The target is a DinB family protein from Bacillaceae.

Target sequence: MINGGNTMSSIVLGQFNKVRGWTIQISEKLSEEMVNIQPEGFNNTIKWHLGHLVTETEYFMFELSKRPMNIPDHYNDFFAPGTKPANWIGQAPPLTELINELKDQLKRVNENPFETFHQILEKPVHGFTTMMDAASFSVLHESVHIGHIEAMERLLKISDL

Starting minibinder sequence: MSEETKRAARRIYEETKEDLRRRFAELFPDDDDDDEVRARLNQFFLYALAEIRSQFGPEVFED

This is the structural model for those sequences.
């Protein structure tokens, strides 16, 4: 049985730290060339997935709690839901910038007070009524995209052979 | 698109959905049937499925 909000906040924060740690670790093993390749049959690139994680995590962890956002303004143009590399205008951020944003965002999430997770959302979002729900979704959301990144990495390496 | 490429993409699609189901059950283990919780889990799952599906072009699923 879940004992209380602070216990759940600690669990969710721990899971976020774990998944973001894996995202950063994977991203540091990739190259700019690889992250820009769009495999046949896929709508997106690894770069899109990394930017999408930065952009969506900022929404779930900061915007929904009415805390200041601190990512580049143009990220929504490249990485918001519904975007895709085929429609990009201009230069998307380089991989090194995205890795730095992932690391800086992890630091900022860990600096949030635990009471942030207990905030009631001004309006329900997709059935979420608390920041704890939104953060739990963000953890699951990141693990979905990690799975895509790992699978795409394997696909691209096999194709090079 | 070759059949080999379609099979690889379809495999990734199915594996990602299976991972989602498993991780979701681990994160939200609620065996007490609360109607509100069940509705939220359904919405959450539908969102994740749509996002997974959106990663693939339609030709991956054409015969």
């Amino acid at each position: 049985m879940i004992n209380g909000g602070n216990t759940m906040s600690s669990i969710v924060l721990g899971q976020f730290n774990k998944v973001r740690g894996w995202t950063i670790q994977i991203s540091e093993k990739l190259s700019e060339e690889m992250v820009n390749i769009q495999p046949e049959g896929f709508n997106n690139t690894i770069k899109w997935h990394l930017g999408h994680l930065v952009t969506e995590t900022e929404y779930f962890m900061f915007e929904l709690s009415k805390r200041p956002m601190n990512i580049p303004d143009h990220y929504n143009d490249f990485f918001a839901p519904g975007t895709k590399p085929a429609n990009w205008i201009g230069q998307a951020p380089p991989l090194t910038e995205l890795i730095n944003e992932l690391k800086d965002q992890l630091k900022r999430v860990n600096e949030n007070p635990f009471e942030t997770f207990h905030q009631i959302l001004e309006k329900p979002v997709h059935g979420f009524t608390t920041m704890m729900d939104a953060a739990s979704f963000s953890v699951l959301h990141e693990s979905v995209h990690i799975g895509h990144i790992e699978a795409m990495e394997r696909l691209l390496k096999i194709s090079d052979l | 698109m070759s059949e080999e490429t379609k099979r690889a993409a379809r495999r990734i699609y199915e594996e990602t959905k299976e991972d989602l189901r498993r991780r979701f059950a681990e994160l939200f283990p609620d065996d007490d049937d609360d109607d509100e919780v069940r509705a939220r889990l359904n919405q959450f799952f539908l969102y994740a499925l749509a996002e997974i599906r959106s990663q693939f072009g339609p030709e991956v699923f054409e015969d």

All structures and binding changes here are computed predictions, not experimental observations.

Binder Gln55, in helix 2, hydrogen-bonds to target Asn43, Asn44 and His49, while Phe56, in the following loop, packs against target Phe42 and His148. Is Q55L/F56L predicted to hurt or help binding?

Result: It hurts badly, leaving no reliable pose. Leucine lacks both glutamine's polar amide and phenylalanine's ring, and either loss could matter. The starting design remains the incumbent, the best so far.

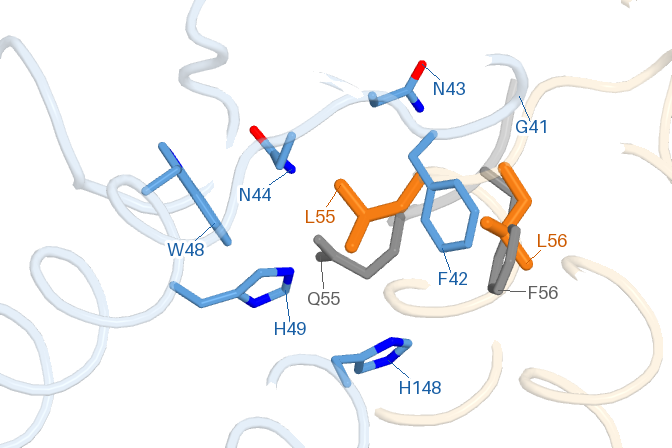
Q55L/F56L laid onto the earlier pose near target Phe42, Asn43 and His148, with old side chains gray, new ones orange and target residues blue. Here and below, any dashes link polar atoms that lie close in one sampled model; some don't hold up in repeat predictions, and the text doesn't count them.

In binder helix 1, Ile12 touches target Phe42 and Ala151, and Leu27 touches target Gln15 and Leu140. Is the I12F/L27M variant a stronger binder?

Result: No, it is predicted to be weaker, and its placement is uncertain. Both replacements are hydrophobic, so shape may be the problem.

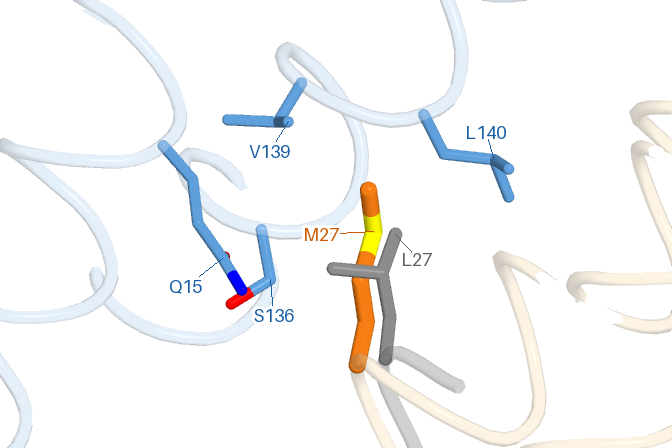
L27M near target Gln15 and Leu140.

Binder Tyr47, in helix 2, grazes target His126, and Phe56 rests on target Phe42 and His148. What consequence does Y47R/F56M have?

Result: Essentially none for predicted binding, so the incumbent stays. Arg47 reaches target His126 and Phe137, while Met56 keeps Phe42 but loses His148. Gains and losses may cancel.

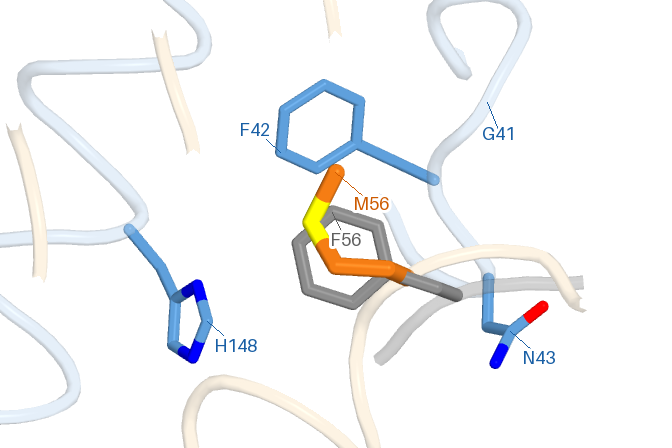
F56M near target Phe42 and His148.

Binder loop residue Gly57 makes a backbone hydrogen bond with target Gly41. Does G57K help or hurt?

Result: Neither, in the prediction, and it is not kept. Lysine preserves the bond and adds packing on target Gly41 and Phe42, apparently of little value.

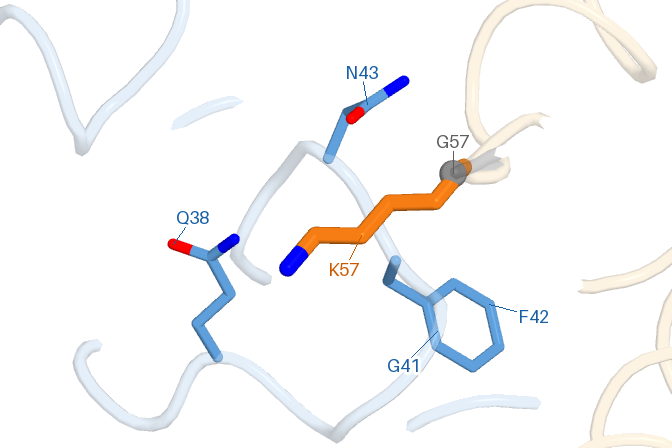
G57K beside target Gly41 and Phe42.

Binder Arg40, in helix 2, forms a salt bridge with target Asp133, and Val60, in the tail, touches target Gly41. Does R40K/V60A bind more strongly?

Result: No, predicted binding is weaker, without a dependable pose. Lysine retains the charge but has less reach, and alanine offers less surface. Either could be responsible.

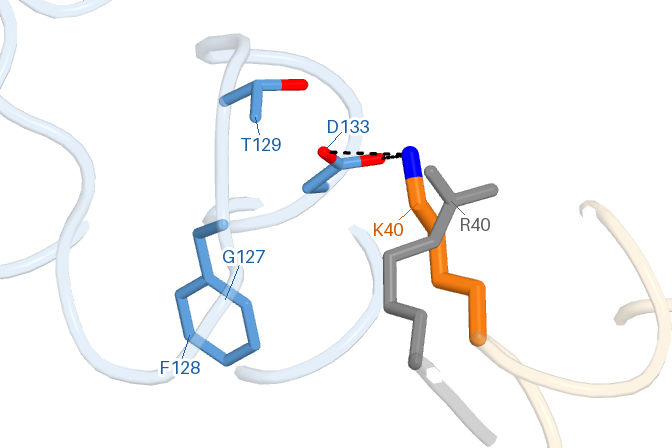
R40K near target Gly127 and Asp133.

Binder loop residues Phe28 and Phe56 lie against target Ser136 and target Phe42 and His148, respectively. What follows from F28E/F56E?

Result: Predicted binding becomes much weaker, and no pose is convincing. Trading rings for carboxylates probably removes packing and puts charge where it is costly to bury.

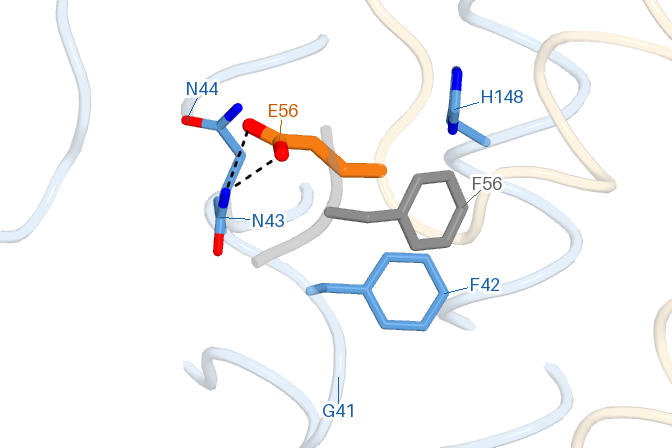
F56E near target Phe42 and His148.

Binder Ile12 still meets target Phe42 and Ala151, and Leu27 meets target Gln15 and Leu140. Would I12D/L27V hurt or help?

Result: It is predicted to hurt greatly, with no trustworthy placement. Aspartate seems ill suited to a nonpolar patch, although the shorter valine may share the blame.

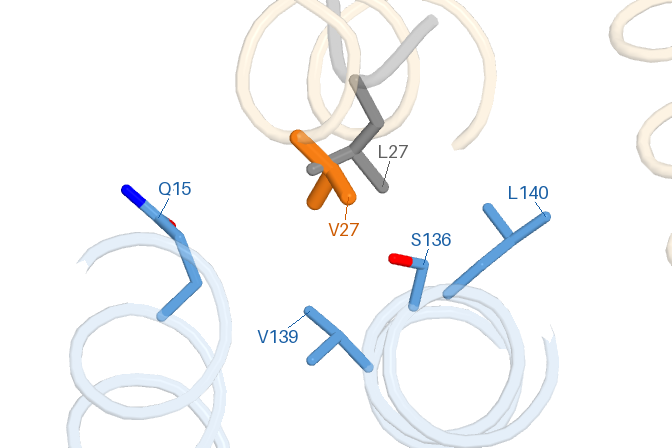
L27V near target Gln15 and Leu140.

In binder helix 2, Phe44 packs against target Phe128 and Phe137, while Tyr47 brushes target His126. Is F44L/Y47H a stronger binder?

Result: No, it is expected to bind about as well, and the incumbent stands. Leu44 keeps both partners and adds target Ser136 and Leu140, while His47 rests on His126. This aromatic patch seems to accept an aliphatic partner.

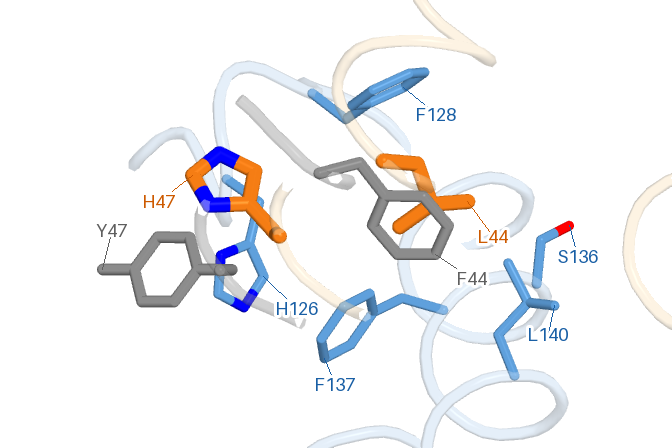
F44L/Y47H near target His126, Phe128 and Phe137.

Binder Tyr47 makes only glancing contact with target His126. What does Y47M alone do?

Result: Predicted binding becomes stronger, and this variant becomes the incumbent. Met47 packs on target His126 and Phe137, perhaps because a flexible, uncharged chain fits well between rings. Arginine reached the same residues earlier, so contacts alone do not explain the gain.

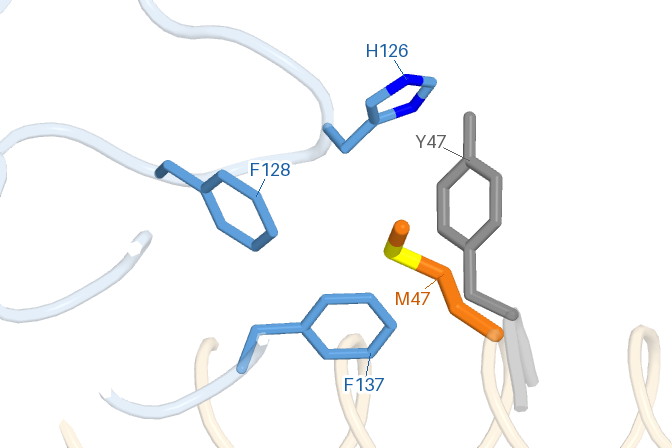
Y47M near target His126 and Phe137.

Binder Glu15, in helix 1, forms a salt bridge with target Arg154. Does E15D help or hurt?

Result: It hurts predicted binding. Asp15 scarcely reaches Arg154, and binder Leu27 loses target Leu140. The charge is unchanged, so the shorter side chain is the likely cause.

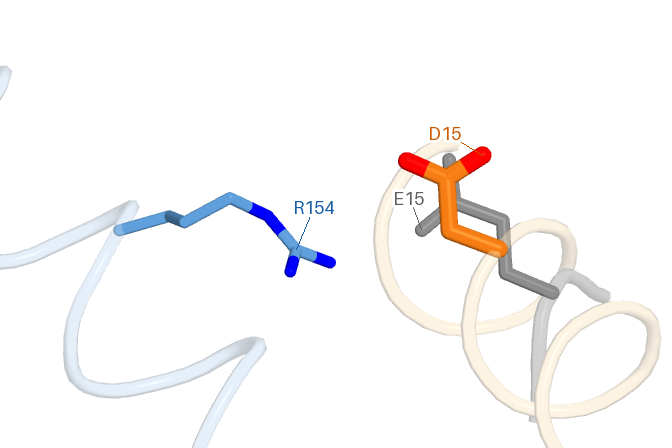
E15D opposite target Arg154.

Binder Phe56 leans on target Phe42 and His148, and Glu59, in the tail, skims target Gly41. Does F56Q/E59P make a stronger binder?

Result: No, a far weaker one is predicted, with no settled pose. Glutamine may be too polar here, or proline may constrain the tail unfavorably.

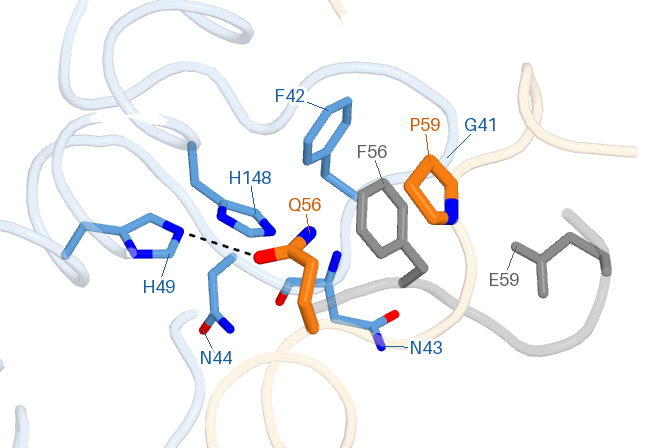
F56Q/E59P near target Gly41, Phe42 and His148.

In binder helix 2, Glu51 hydrogen-bonds to target His52, His141 and His145, and Ile52 packs on target Val144. What consequence does E51K/I52V have?

Result: Predicted binding becomes much stronger, giving a new incumbent. The binder shifts, and neither new residue keeps a steady target contact. Instead, binder Ala8 gains target Ile158, Ile12 trades Phe42 for Arg154, and Thr16 moves from His148 to Ala151. Releasing the histidines may let helix 1 settle into a better position, but neither replacement can be credited alone.

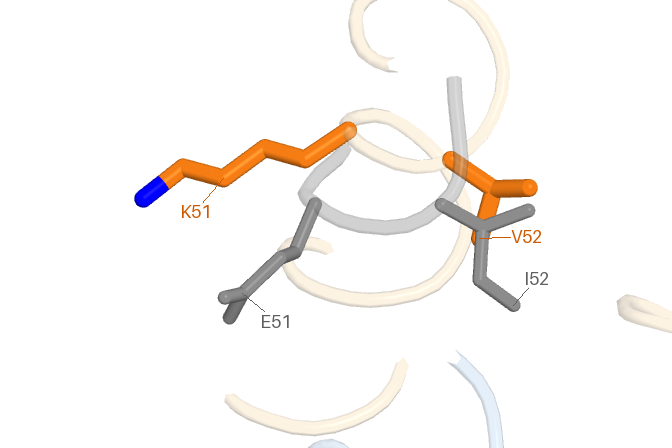
E51K/I52V, with the old binder laid onto the new pose.

Binder loop residue Asp30 has no lasting target contact, while Gln55 now packs against target Phe42 and His148. Is D30E/Q55G helpful or harmful?

Result: Very harmful, by prediction. Glu30 stays clear of the target, and Gly55 makes only a backbone hydrogen bond to target Asn43. Helix 1 loses its newly gained contacts, suggesting a slide toward the earlier pose.

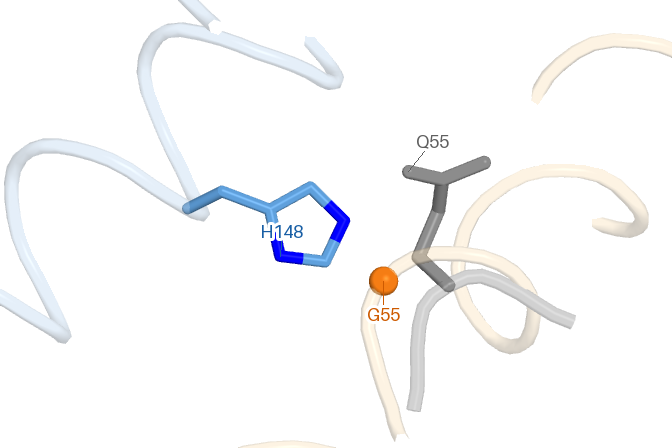
D30E/Q55G at position 55 near target His148, with the old binder laid onto the new pose.

Is Q55G by itself, removing the binder side chain that meets target Phe42 and His148, a stronger binder?

Result: No, it is computed to be much weaker. The pose shifts, binder Ile12 returns to target Phe42, and Arg40 regains target Asp133. This replacement suffices for the previous loss, probably because glutamine's packing supports the newer pose.

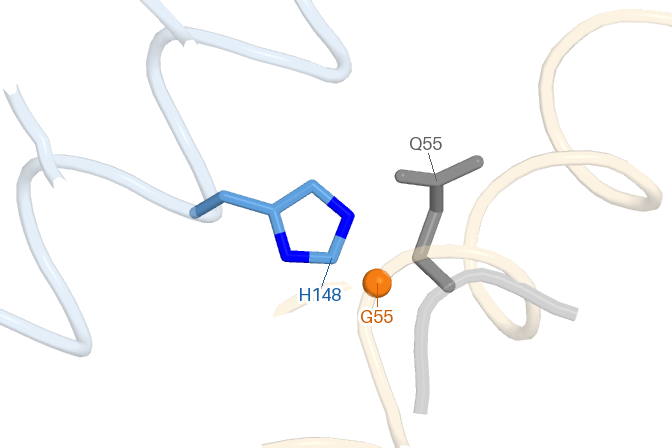
Q55G near target His148, with the old binder laid onto the new pose.

Binder Ile12 now packs on target Ala151, Arg154 and Leu155, and Gly57 lightly touches target Gly41. What is the effect of I12V/G57K?

Result: Predicted binding weakens sharply. Val12 meets target Phe42 and Ala151, Lys57 engages target Gly41 and Phe42, and binder Ala8 loses target Ile158. Either replacement might favor the older arrangement.

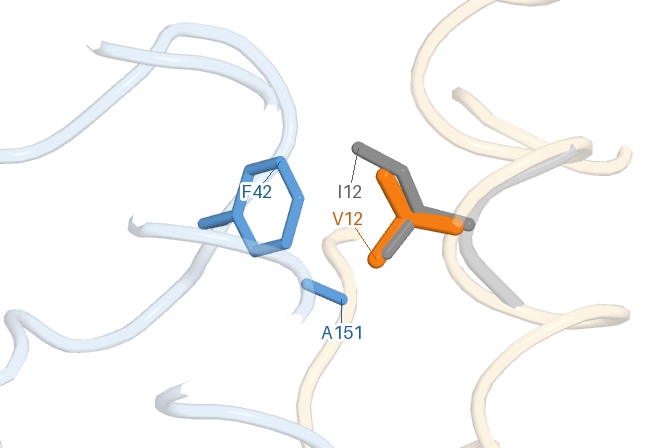
I12V near target Phe42 and Ala151, with the old binder laid onto the new pose.

Binder Thr16, in helix 1, sits against target Ala151, and Gln55 against target Phe42 and His148. Will T16V/Q55G hurt or help?

Result: It hurts predicted binding. Val16 moves to target Gly147 and His148, and Gly55 again bonds to Asn43 through its backbone. The loss is smaller than with Q55G alone, so the more hydrophobic valine may partly compensate.

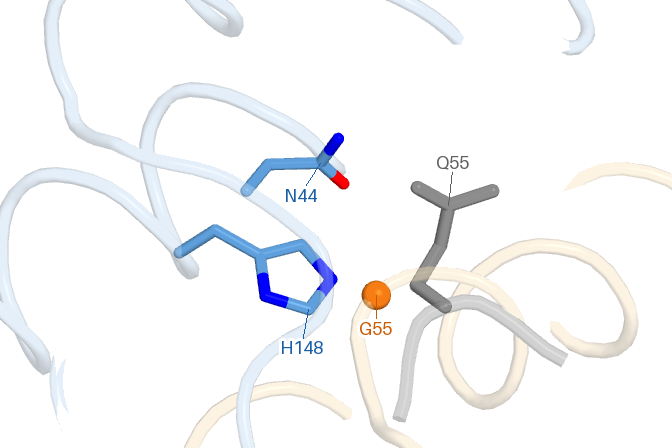
Q55G near target Asn44 and His148, with the old binder laid onto the new pose.

In the incumbent's pose, binder Met47 no longer touches the target consistently. Is M47R a stronger binder?

Result: No, predicted binding is about equal, so methionine stays. Arg47 also makes no steady contact, which probably explains the tolerance, although binder Phe44 exchanges target His126 and Phe128 for Leu140.

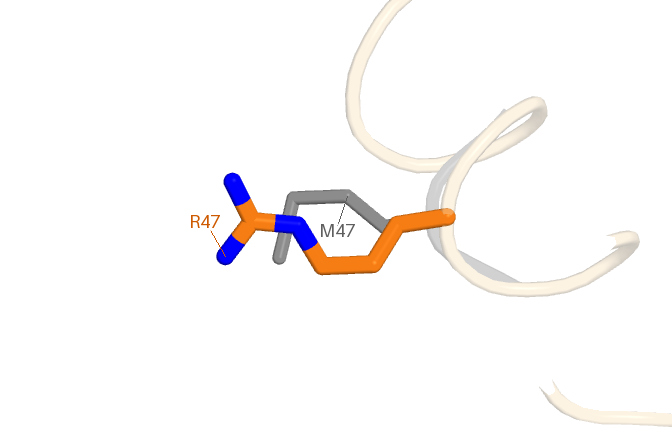
M47R, with no target residue close enough to show.

Binder Ser54, late in helix 2, has no persistent target contact. What does S54A do to binding?

Result: Predicted binding becomes far weaker, and no reliable pose emerges. The contacts do not explain this, though the hydroxyl might help shape the helix end.

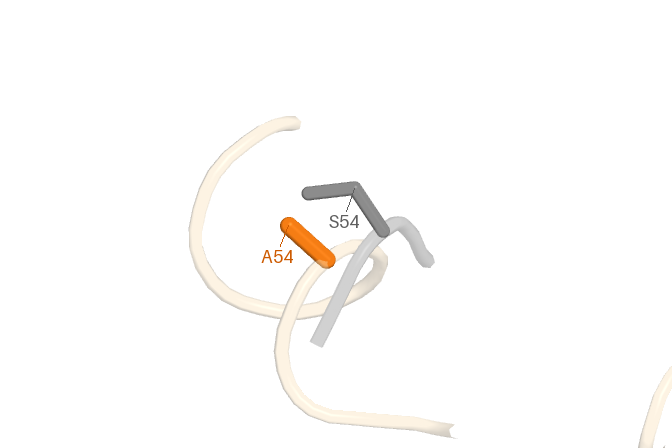
S54A laid onto the earlier pose.

Binder Ile12 nestles against target Ala151, Arg154 and Leu155. Does I12V alone help or hurt?

Result: It hurts predicted binding severely, even without G57K. Val12 keeps Ala151 and Leu155 but swaps Arg154 for Phe42, and binder Ala8 leaves target Ile158. Isoleucine's extra carbon apparently helps hold helix 1 in place.

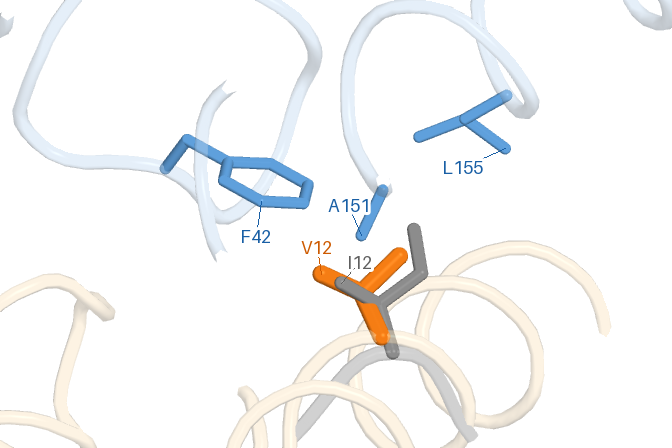
I12V near target Phe42, Ala151 and Leu155, with the old binder laid onto the new pose.

The best design carries Y47M/E51K/I52V. It has a confidently modelled interface and is predicted to bind far better than the start.

Final sequence: MSEETKRAARRIYEETKEDLRRRFAELFPDDDDDDEVRARLNQFFLMALAKVRSQFGPEVFED

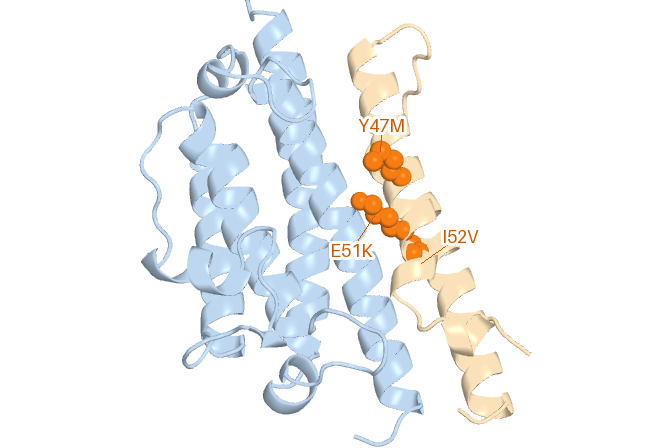
The final complex, with the target pale blue, the binder pale orange and the changed side chains as orange spheres.

Against this target, the predictions favor isoleucine at binder position 12, facing target Ala151, Arg154 and Leu155, and glutamine at 55, against Phe42 and His148. Trimming either is costly. Position 15 suits an acid long enough to reach target Arg154, and the final model also pairs binder Asp19 with Arg154, Arg23 with Glu150 and Glu26 with Lys18.

Hydrophobic side chains carry much of the remaining interface. Binder Phe24, Leu27, Phe28 and Phe45 cover the area around target Val139 and Leu140, Leu41 and Phe44 meet Phe128 and Phe137, and Phe56 meets Phe42 and Leu155. Evidence for these is less direct, since they were changed only in pairs or not at all.

The predictions also favor keeping Ser54 and using Lys51 with Val52, which forgoes the bonds to the target's histidine cluster. Position 47 accepts methionine or arginine in the final pose. They argue against charged or polar residues in place of the hydrophobic anchors, and against shortening the side chains that appear to hold the shifted pose.